The surface covered by the binder was a largely helical face of a DUF1232 domain-containing protein from Alcaligenaceae, with aromatic and aliphatic side chains bordered by lysines and arginines. The starting design, a 72-residue minibinder, lay against it mainly through its first and third helices. All structures and binding effects described here were computed, and none was measured in the laboratory.

Target sequence: MFSRNKSKVNNEASDTEYANSFKKIGSRLGKPLLEKGLTLYYALRSPKTPKWAKRVIYGALAYLFLPIDAIPDLLPGVGFTDDLSVVAGALVTIAAYITPEIKQKARDSMFKWFPKYKD

Starting design: SEEEIISLLFEALSSGDSPEAIREVIRKTEDLIRRYEDNGGDPEDIEILEVMLDIFRQKLRIREREEARAAQ

Folding the sequences together gives this model.
């Protein structure tokens, strides 16, 4: 049961709430996939990103919902390559909307939540 | 609305991996699709929800298979 108060949530508070979801997944995904996933997330939140690009992002982020361990068990040779290929393909498809600001937000969030990933 | 779709996505990402939790996310996604279809919602939003639904259903199958194996 999520017991957070119903106080009005702004973009910064919303980002903090979603951080725990990425933190849970990110410890299992590793640095490259987490960084790419966060890049997609911040692109999703950007007002410059058109609806068709948001569709690509939603699909890629929902794909991160899948447990990596279970996919390799069911389809040998598909898991890790397919996960990274899906996220990387999404980033290439929407590259025009991936700004330096978005990349920096992704890196800042990754370092804040996972200091061990900082170089 | 876009806010509903984002909220649903992050509910899915923050949910546990239990089949019950996944079924609830699936049910909410199906409900959103129906509401958008009934109210003439943006077809692109419906496509997004359908992609998400397919992925959530795949996760449910994987989790159910894993639980069946663990019960052996």

Each round changed the binder in the working design, the best one up to that point.

Round 1 changed leucine 8 to isoleucine and leucine 13 to alanine, both in the first helix. Leu8 had no lasting contact with the target, while Leu13 rested on the target's Ile25 and Phe65. The variant outperformed the starting design in silico and became the working design. Ile8 remained out of contact, and Ala13 kept both partners. Binder Ala12, Val51 and Lys59 gained contacts with target Leu66, Arg55 and the Leu66 backbone, respectively. The smaller residue at 13 may have let the helix settle closer, although neither change was tested alone.

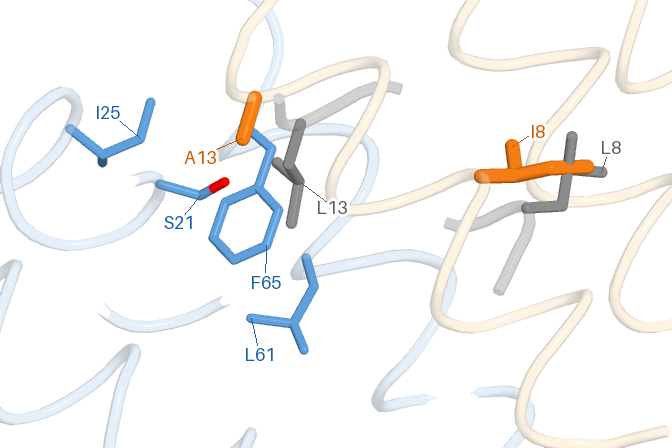
Leucine 13 to alanine and leucine 8 to isoleucine near target Ile25 and Phe65, with old side chains gray, new ones orange and target residues blue. Throughout, dashed lines are the polar contacts of just the one model drawn; a bond that most other predictions lack is treated as absent in the text.

Round 2 changed serine 14 to aspartate and isoleucine 55 to valine. Ser14, in the first helix, had only grazed target Ser21 and Lys24; Ile55, in the third, lay against target Gly59, Ala62 and Tyr63. The modelled interaction got stronger, and both changes were kept. Asp14 formed a hydrogen bond to Ser21, and Val55 retained Ala62 and Tyr63. A carboxylate is a good hydrogen-bond acceptor and suits the nearby positive Lys24, which may have outweighed losses elsewhere, including binder Ile6's contact with target Leu44.

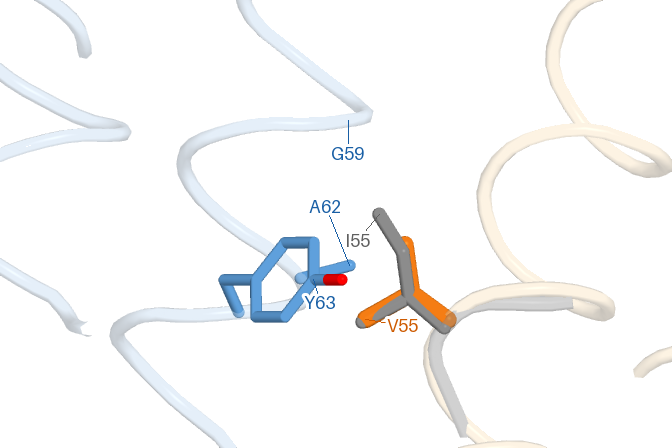
Isoleucine 55 to valine beside target Gly59, Ala62 and Tyr63.

Round 3 changed glutamate 2 to glutamine and phenylalanine 10 to serine. Glu2 formed a salt bridge with target Lys54, and Phe10 sat among target Tyr18, Ser21, Phe22, Tyr41 and Phe65. The variant underperformed by a wide margin in silico and was discarded. Neutral Gln2 lost the salt bridge, and Ser10 reached only target Glu17. Neighboring binder residues Ala13 and Asp14 lost their contacts with target Ile25 and Ser21. Emptying the aromatic pocket and removing the charge pair could both have contributed.

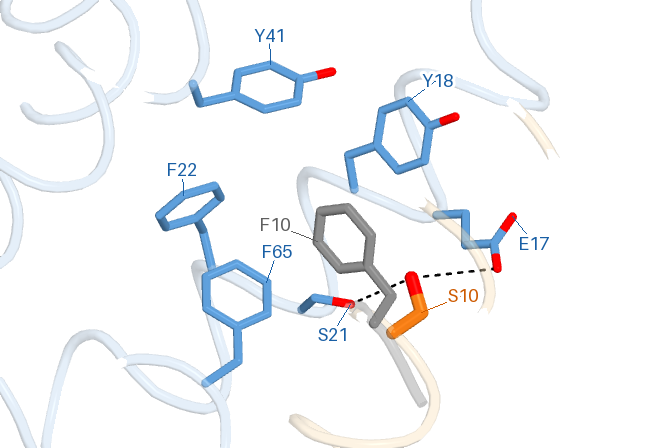
Phenylalanine 10 to serine with target Glu17, Tyr18, Phe22, Tyr41 and Phe65.

In round 4, the changes were serine 7 to leucine and leucine 9 to tyrosine. Ser7 had marginal contact with target Tyr18, whereas Leu9 nestled against target Tyr58, Leu61, Ala62 and Phe65. The modelled interaction got much weaker, and the pair was dropped. No binding arrangement could be predicted reliably, so the new contacts were unknown. A long, polar-tipped ring may not have fitted the hydrophobic site occupied by leucine.

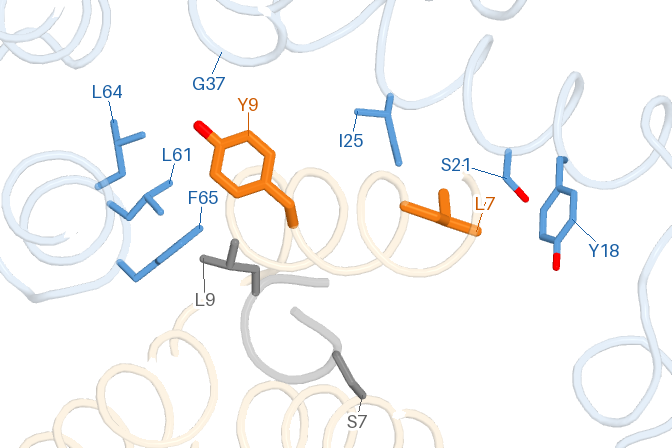
Leucine 9 to tyrosine and serine 7 to leucine near target Tyr18, Leu61 and Phe65.

Round 5 changed glutamate 3 to glycine and leucine 9 to isoleucine. Glu3 paired with target Arg45, and Leu9 occupied the same hydrophobic site. This variant fell far below the working design in silico and was not kept. Its placement on the target was again uncertain. Isoleucine branches closer to the backbone than leucine, so the site may be selective for shape, but glycine also removed a salt bridge and could have destabilized the helix.

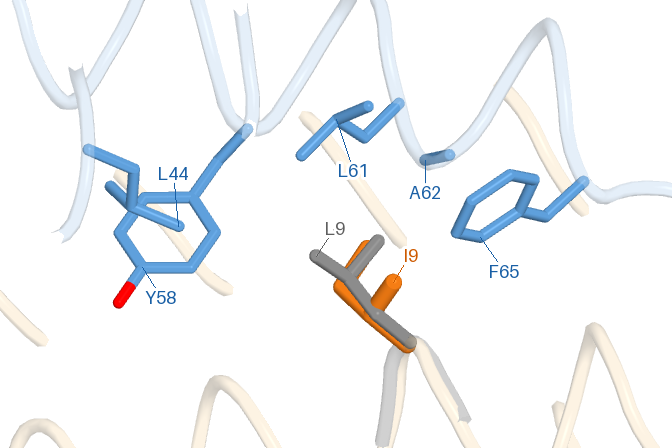
Leucine 9 to isoleucine among target Tyr58, Leu61, Ala62 and Phe65.

Round 6 combined phenylalanine 10 to threonine with glutamate 66 to aspartate. Phe10 filled the aromatic pocket, while Glu66, late in the third helix, had no persistent partner. A large weakening of the modelled interaction followed, and neither change was adopted. Thr10 touched only target Glu17, and Asp66 met target Ile71. The neighboring first-helix contacts lost with serine at 10 disappeared again, suggesting that the ring helped hold this stretch in place.

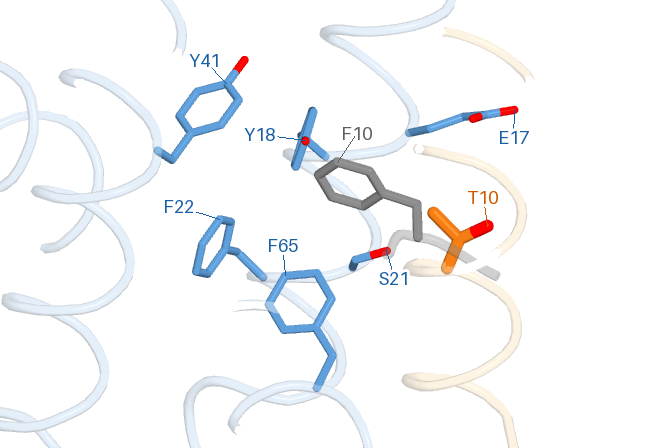
Phenylalanine 10 to threonine with target Glu17, Tyr18, Phe22, Tyr41 and Phe65.

Round 7 changed glutamate 2 to aspartate and glutamate 66 to glutamine. Glu2 was bridged to target Lys54, and Glu66 lacked a steady contact. The variant outperformed the working design in silico and replaced it. Asp2 preserved the salt bridge with a shorter side chain, and Gln66 brushed target Asp69 and Ala70. Removing a negative charge near Asp69 may have eased repulsion, though the contacts themselves explained little.

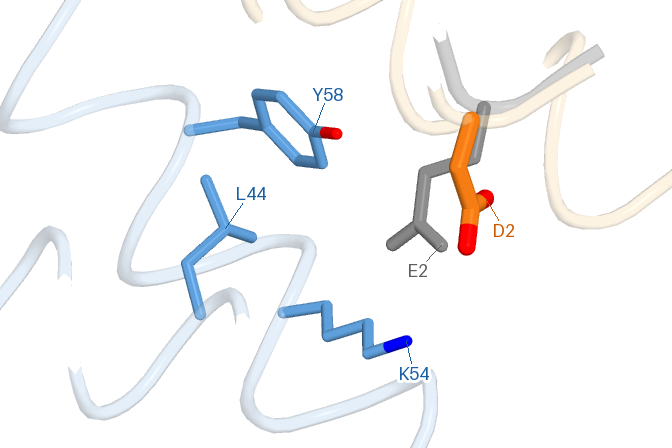
Glutamate 2 to aspartate near target Leu44, Lys54 and Tyr58.

Round 8 made two changes in the third helix, glutamate 47 to proline and phenylalanine 56 to methionine. The old residues touched target Arg55 and Ala62, respectively. The modelled interaction became far weaker, leaving the working design as it was. Neither new residue held a target contact, and the binder shifted. Binder Asp2 gained bonds to target Lys51 and Tyr58, but Ile6, Ala12 and Ala13 in the same helix each lost a hydrophobic contact. Proline may have distorted the third helix, though the loss of the ring could also have mattered.

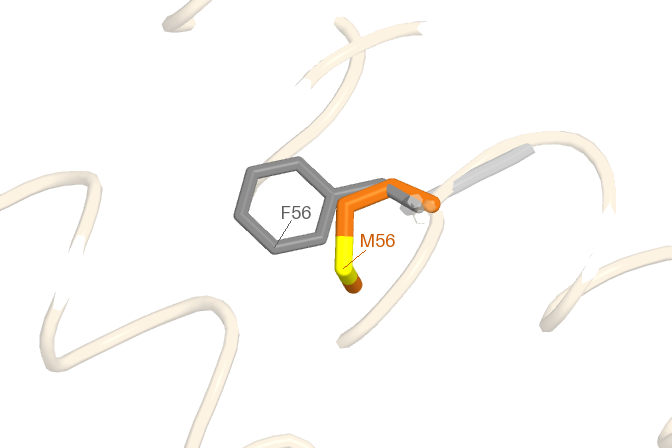
Phenylalanine 56 to methionine, with the old binder laid onto the new pose and no target residue close enough to be drawn.

Round 9 changed phenylalanine 10 to tryptophan and glutamate 44 to tryptophan. Phe10 lay in its pocket, and Glu44, in the third helix, lay against target Lys51. In silico, the variant underperformed heavily and was set aside. Trp10 kept the pocket contacts and added target Ile25. Trp44 still touched Lys51, but binder Asp45 lost its salt bridge to that lysine. Crowding in the pocket, poorer charge pairing, or both may have been responsible.

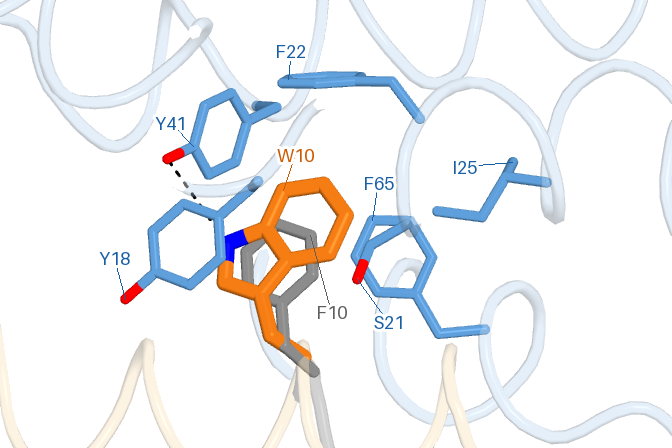
Phenylalanine 10 to tryptophan among target Tyr18, Phe22, Ile25, Tyr41 and Phe65.

In round 10, serine 15 to asparagine was paired with lysine 59 to arginine. Ser15, in a loop, skimmed target Leu66 and Pro67. Lys59, in the third helix, lay along target Tyr63, Leu66 and Ile68, hydrogen-bonded to the backbones of Tyr63 and Ile68, and formed a salt bridge with target Asp83. The modelled interaction got weaker, and the changes were not retained. Asn15 had no steady partner. Arg59 bonded to the Leu66 backbone instead and lost the salt bridge, while binder Ile22 lost target Leu66 and Ile68. Despite its equal charge, arginine's broad, flat tip probably matched this site less well than lysine's compact amine.

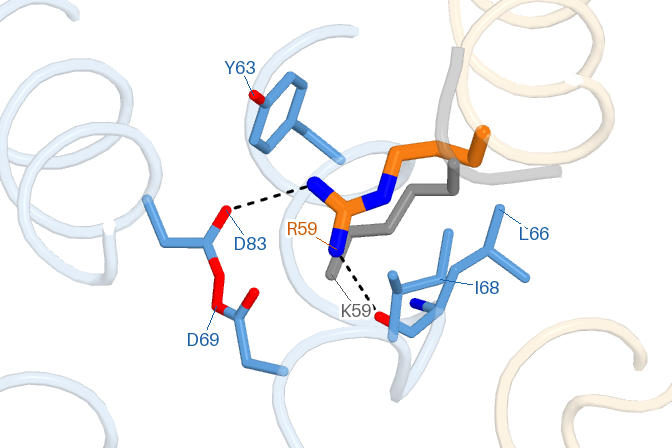
Lysine 59 to arginine with target Tyr63, Leu66, Ile68 and Asp83.

Round 11 changed alanine 13 to leucine and aspartate 14 to serine, restoring the starting residues. Ala13 touched target Ile25 and Phe65; Asp14 bonded to target Ser21 and, in this model, formed a salt bridge with target Lys24. The variant greatly underperformed the working design in silico and was dropped. Leu13 added contact with Ser21, but Ser14 kept neither polar bond, and binder Val51 lost target Arg55. Extra bulk and the missing charge were both plausible causes.

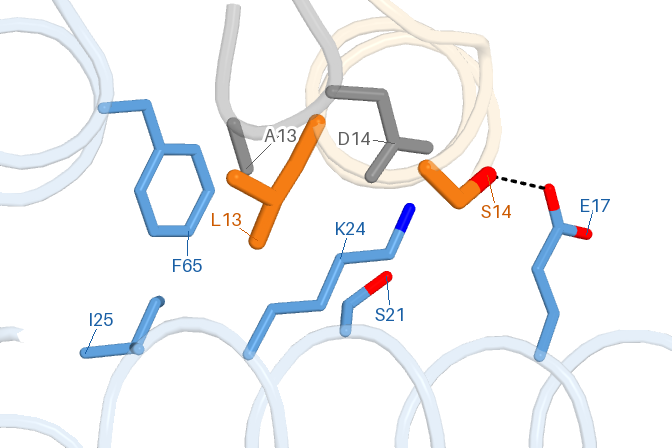
Alanine 13 to leucine and aspartate 14 to serine near target Ser21, Lys24, Ile25 and Phe65.

Round 12 changed alanine 13 to isoleucine and aspartate 14 to glutamine, starting from the same contacts. The modelled interaction got much weaker, so Ala13 and Asp14 stayed. Ile13 touched target Ser21, Ile25 and Phe65, Gln14 bonded to Ser21 and the target Glu17 backbone, and both bonded to Lys24 through their backbones. However, the salt bridge was gone, and binder Ile22, Met52 and Lys59 lost packing against target Leu66, Ala62 and Ile68, respectively. The local gains may have come at the cost of the binder's overall seating.

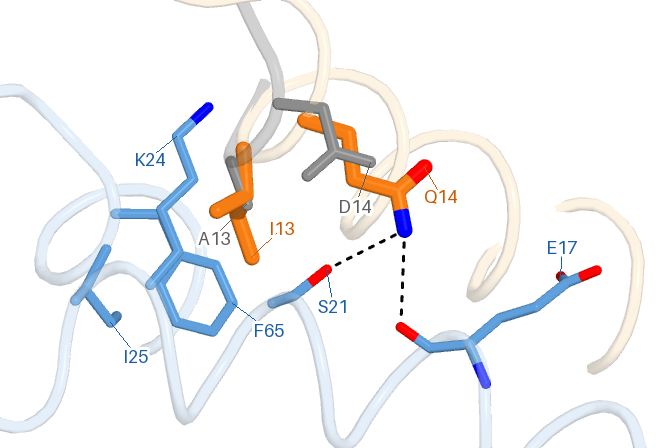
Alanine 13 to isoleucine and aspartate 14 to glutamine near target Glu17, Ser21, Lys24 and Ile25.

Round 13 changed phenylalanine 56 to tyrosine and arginine 65 to tyrosine. Phe56 touched target Ala62, and Arg65 had no stable contact. The modelled interaction was essentially unchanged, and the working design was retained. Tyr56 kept Ala62 and also reached target Leu66, while Tyr65 made no steady contact. Position 56 apparently had room for a hydroxyl.

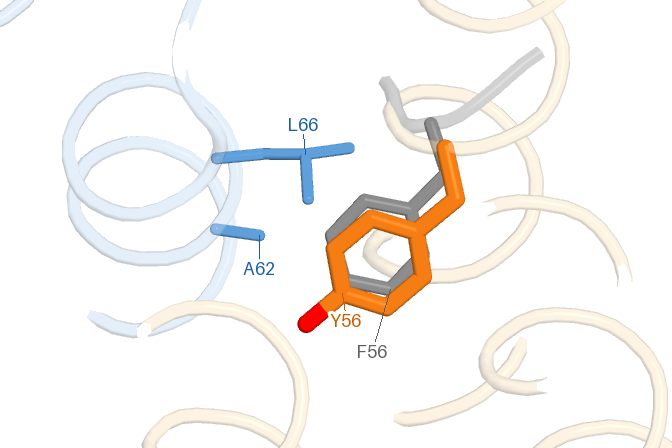
Phenylalanine 56 to tyrosine beside target Ala62 and Leu66.

Round 14 changed glutamate 67 to leucine and arginine 69 to isoleucine, near the end of the third helix. Neither old residue engaged the target consistently. The variant outperformed the working design in silico and was carried forward. The new side chains also stayed out of contact, but binder Gln66 gained a hydrogen bond to the backbone of target Asp69. Any benefit was probably indirect, and the contacts did not reveal its origin.

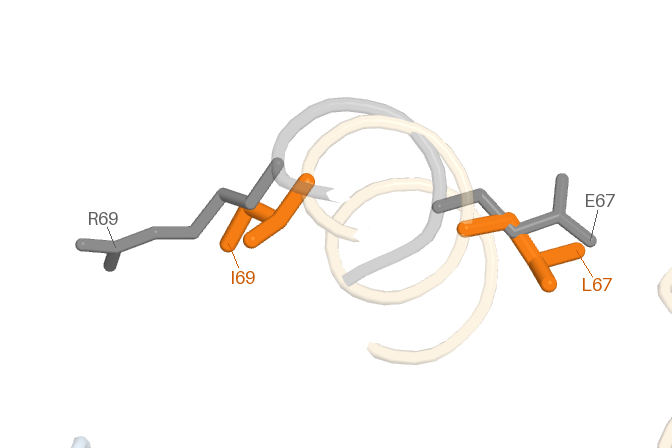
Arginine 69 to isoleucine and glutamate 67 to leucine, with no target residue close enough to be drawn.

Round 15 changed phenylalanine 10 to isoleucine and glutamate 44 to tyrosine. Phe10 occupied the aromatic pocket, and Glu44 adjoined target Lys51. The modelled interaction weakened sharply, and both changes were rejected. Tyr44 still met Lys51, but Ile10 reached only target Glu17, and binder Ala13 and Asp14 again lost target Ile25 and Ser21. Hydrophobicity alone seemed insufficient to fill the pocket, although the lost charge at 44 may have contributed.

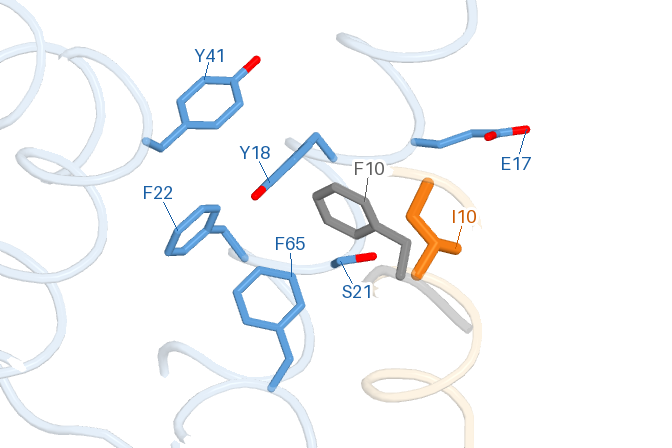
Phenylalanine 10 to isoleucine with target Glu17, Tyr18, Phe22, Tyr41 and Phe65.

Round 16 changed glutamate 3 to glutamine and valine 51 to threonine. In this model, Glu3 only lightly contacted target Tyr18 and Arg45, and Val51 leaned on target Arg55. The variant performed about as well as the working design in silico and was not adopted. Gln3 hydrogen-bonded to Tyr18 and Thr51 to Arg55, while binder Ile6 lost target Leu44. The new bonds may simply have replaced bonds to water, with little net gain.

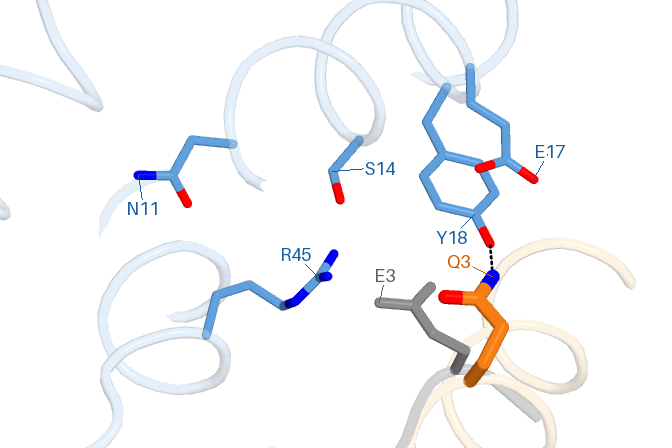
Glutamate 3 to glutamine near target Glu17, Tyr18 and Arg45.

The best design overall was the one from round 14, carrying Asp2, Ile8, Ala13, Asp14, Val55, Gln66, Leu67 and Ile69. It far outperformed the starting design in silico, and its interface was predicted with confidence.

Final design: SDEEIISILFEAADSGDSPEAIREVIRKTEDLIRRYEDNGGDPEDIEILEVMLDVFRQKLRIRERQLAIAAQ

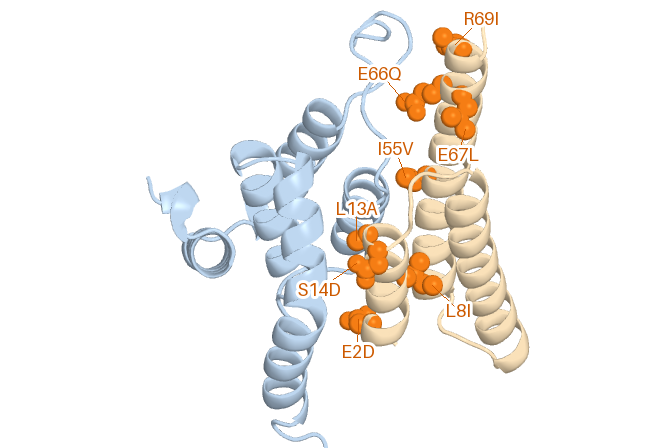
The final complex, with the target pale blue, the binder pale orange and side chains that differ from the start as orange spheres.

Because changes came in pairs, preferences at single positions remained inferences. The predictions favored a hydrophobic first-helix face, with Phe10 in the pocket formed by target Tyr18, Phe22, Tyr41 and Phe65, and Leu9 against target Tyr58, Leu61, Ala62 and Phe65. Every variant that replaced either residue fared far worse in silico. Beside them, the predictions favored a small Ala13 together with an acidic Asp14 facing target Ser21 and Lys24. On the third helix, they favored compact hydrophobic packing from Val55, an aromatic ring at 56, and lysine at 59 to reach the target's backbone and Asp83.

Around this core, the favored designs placed acidic binder residues at 2, opposite target Lys54, at 42, 44 and 45, near target Lys51, and at 47, opposite target Arg55, with a neutral Gln66 near target Asp69. The predictions argued against bulk at 13, aromatics at 44, arginine at 59, and glycine or proline in the contacting helices. Added local contacts did not by themselves give stronger predicted binding, particularly when existing packing or charge pairs were lost.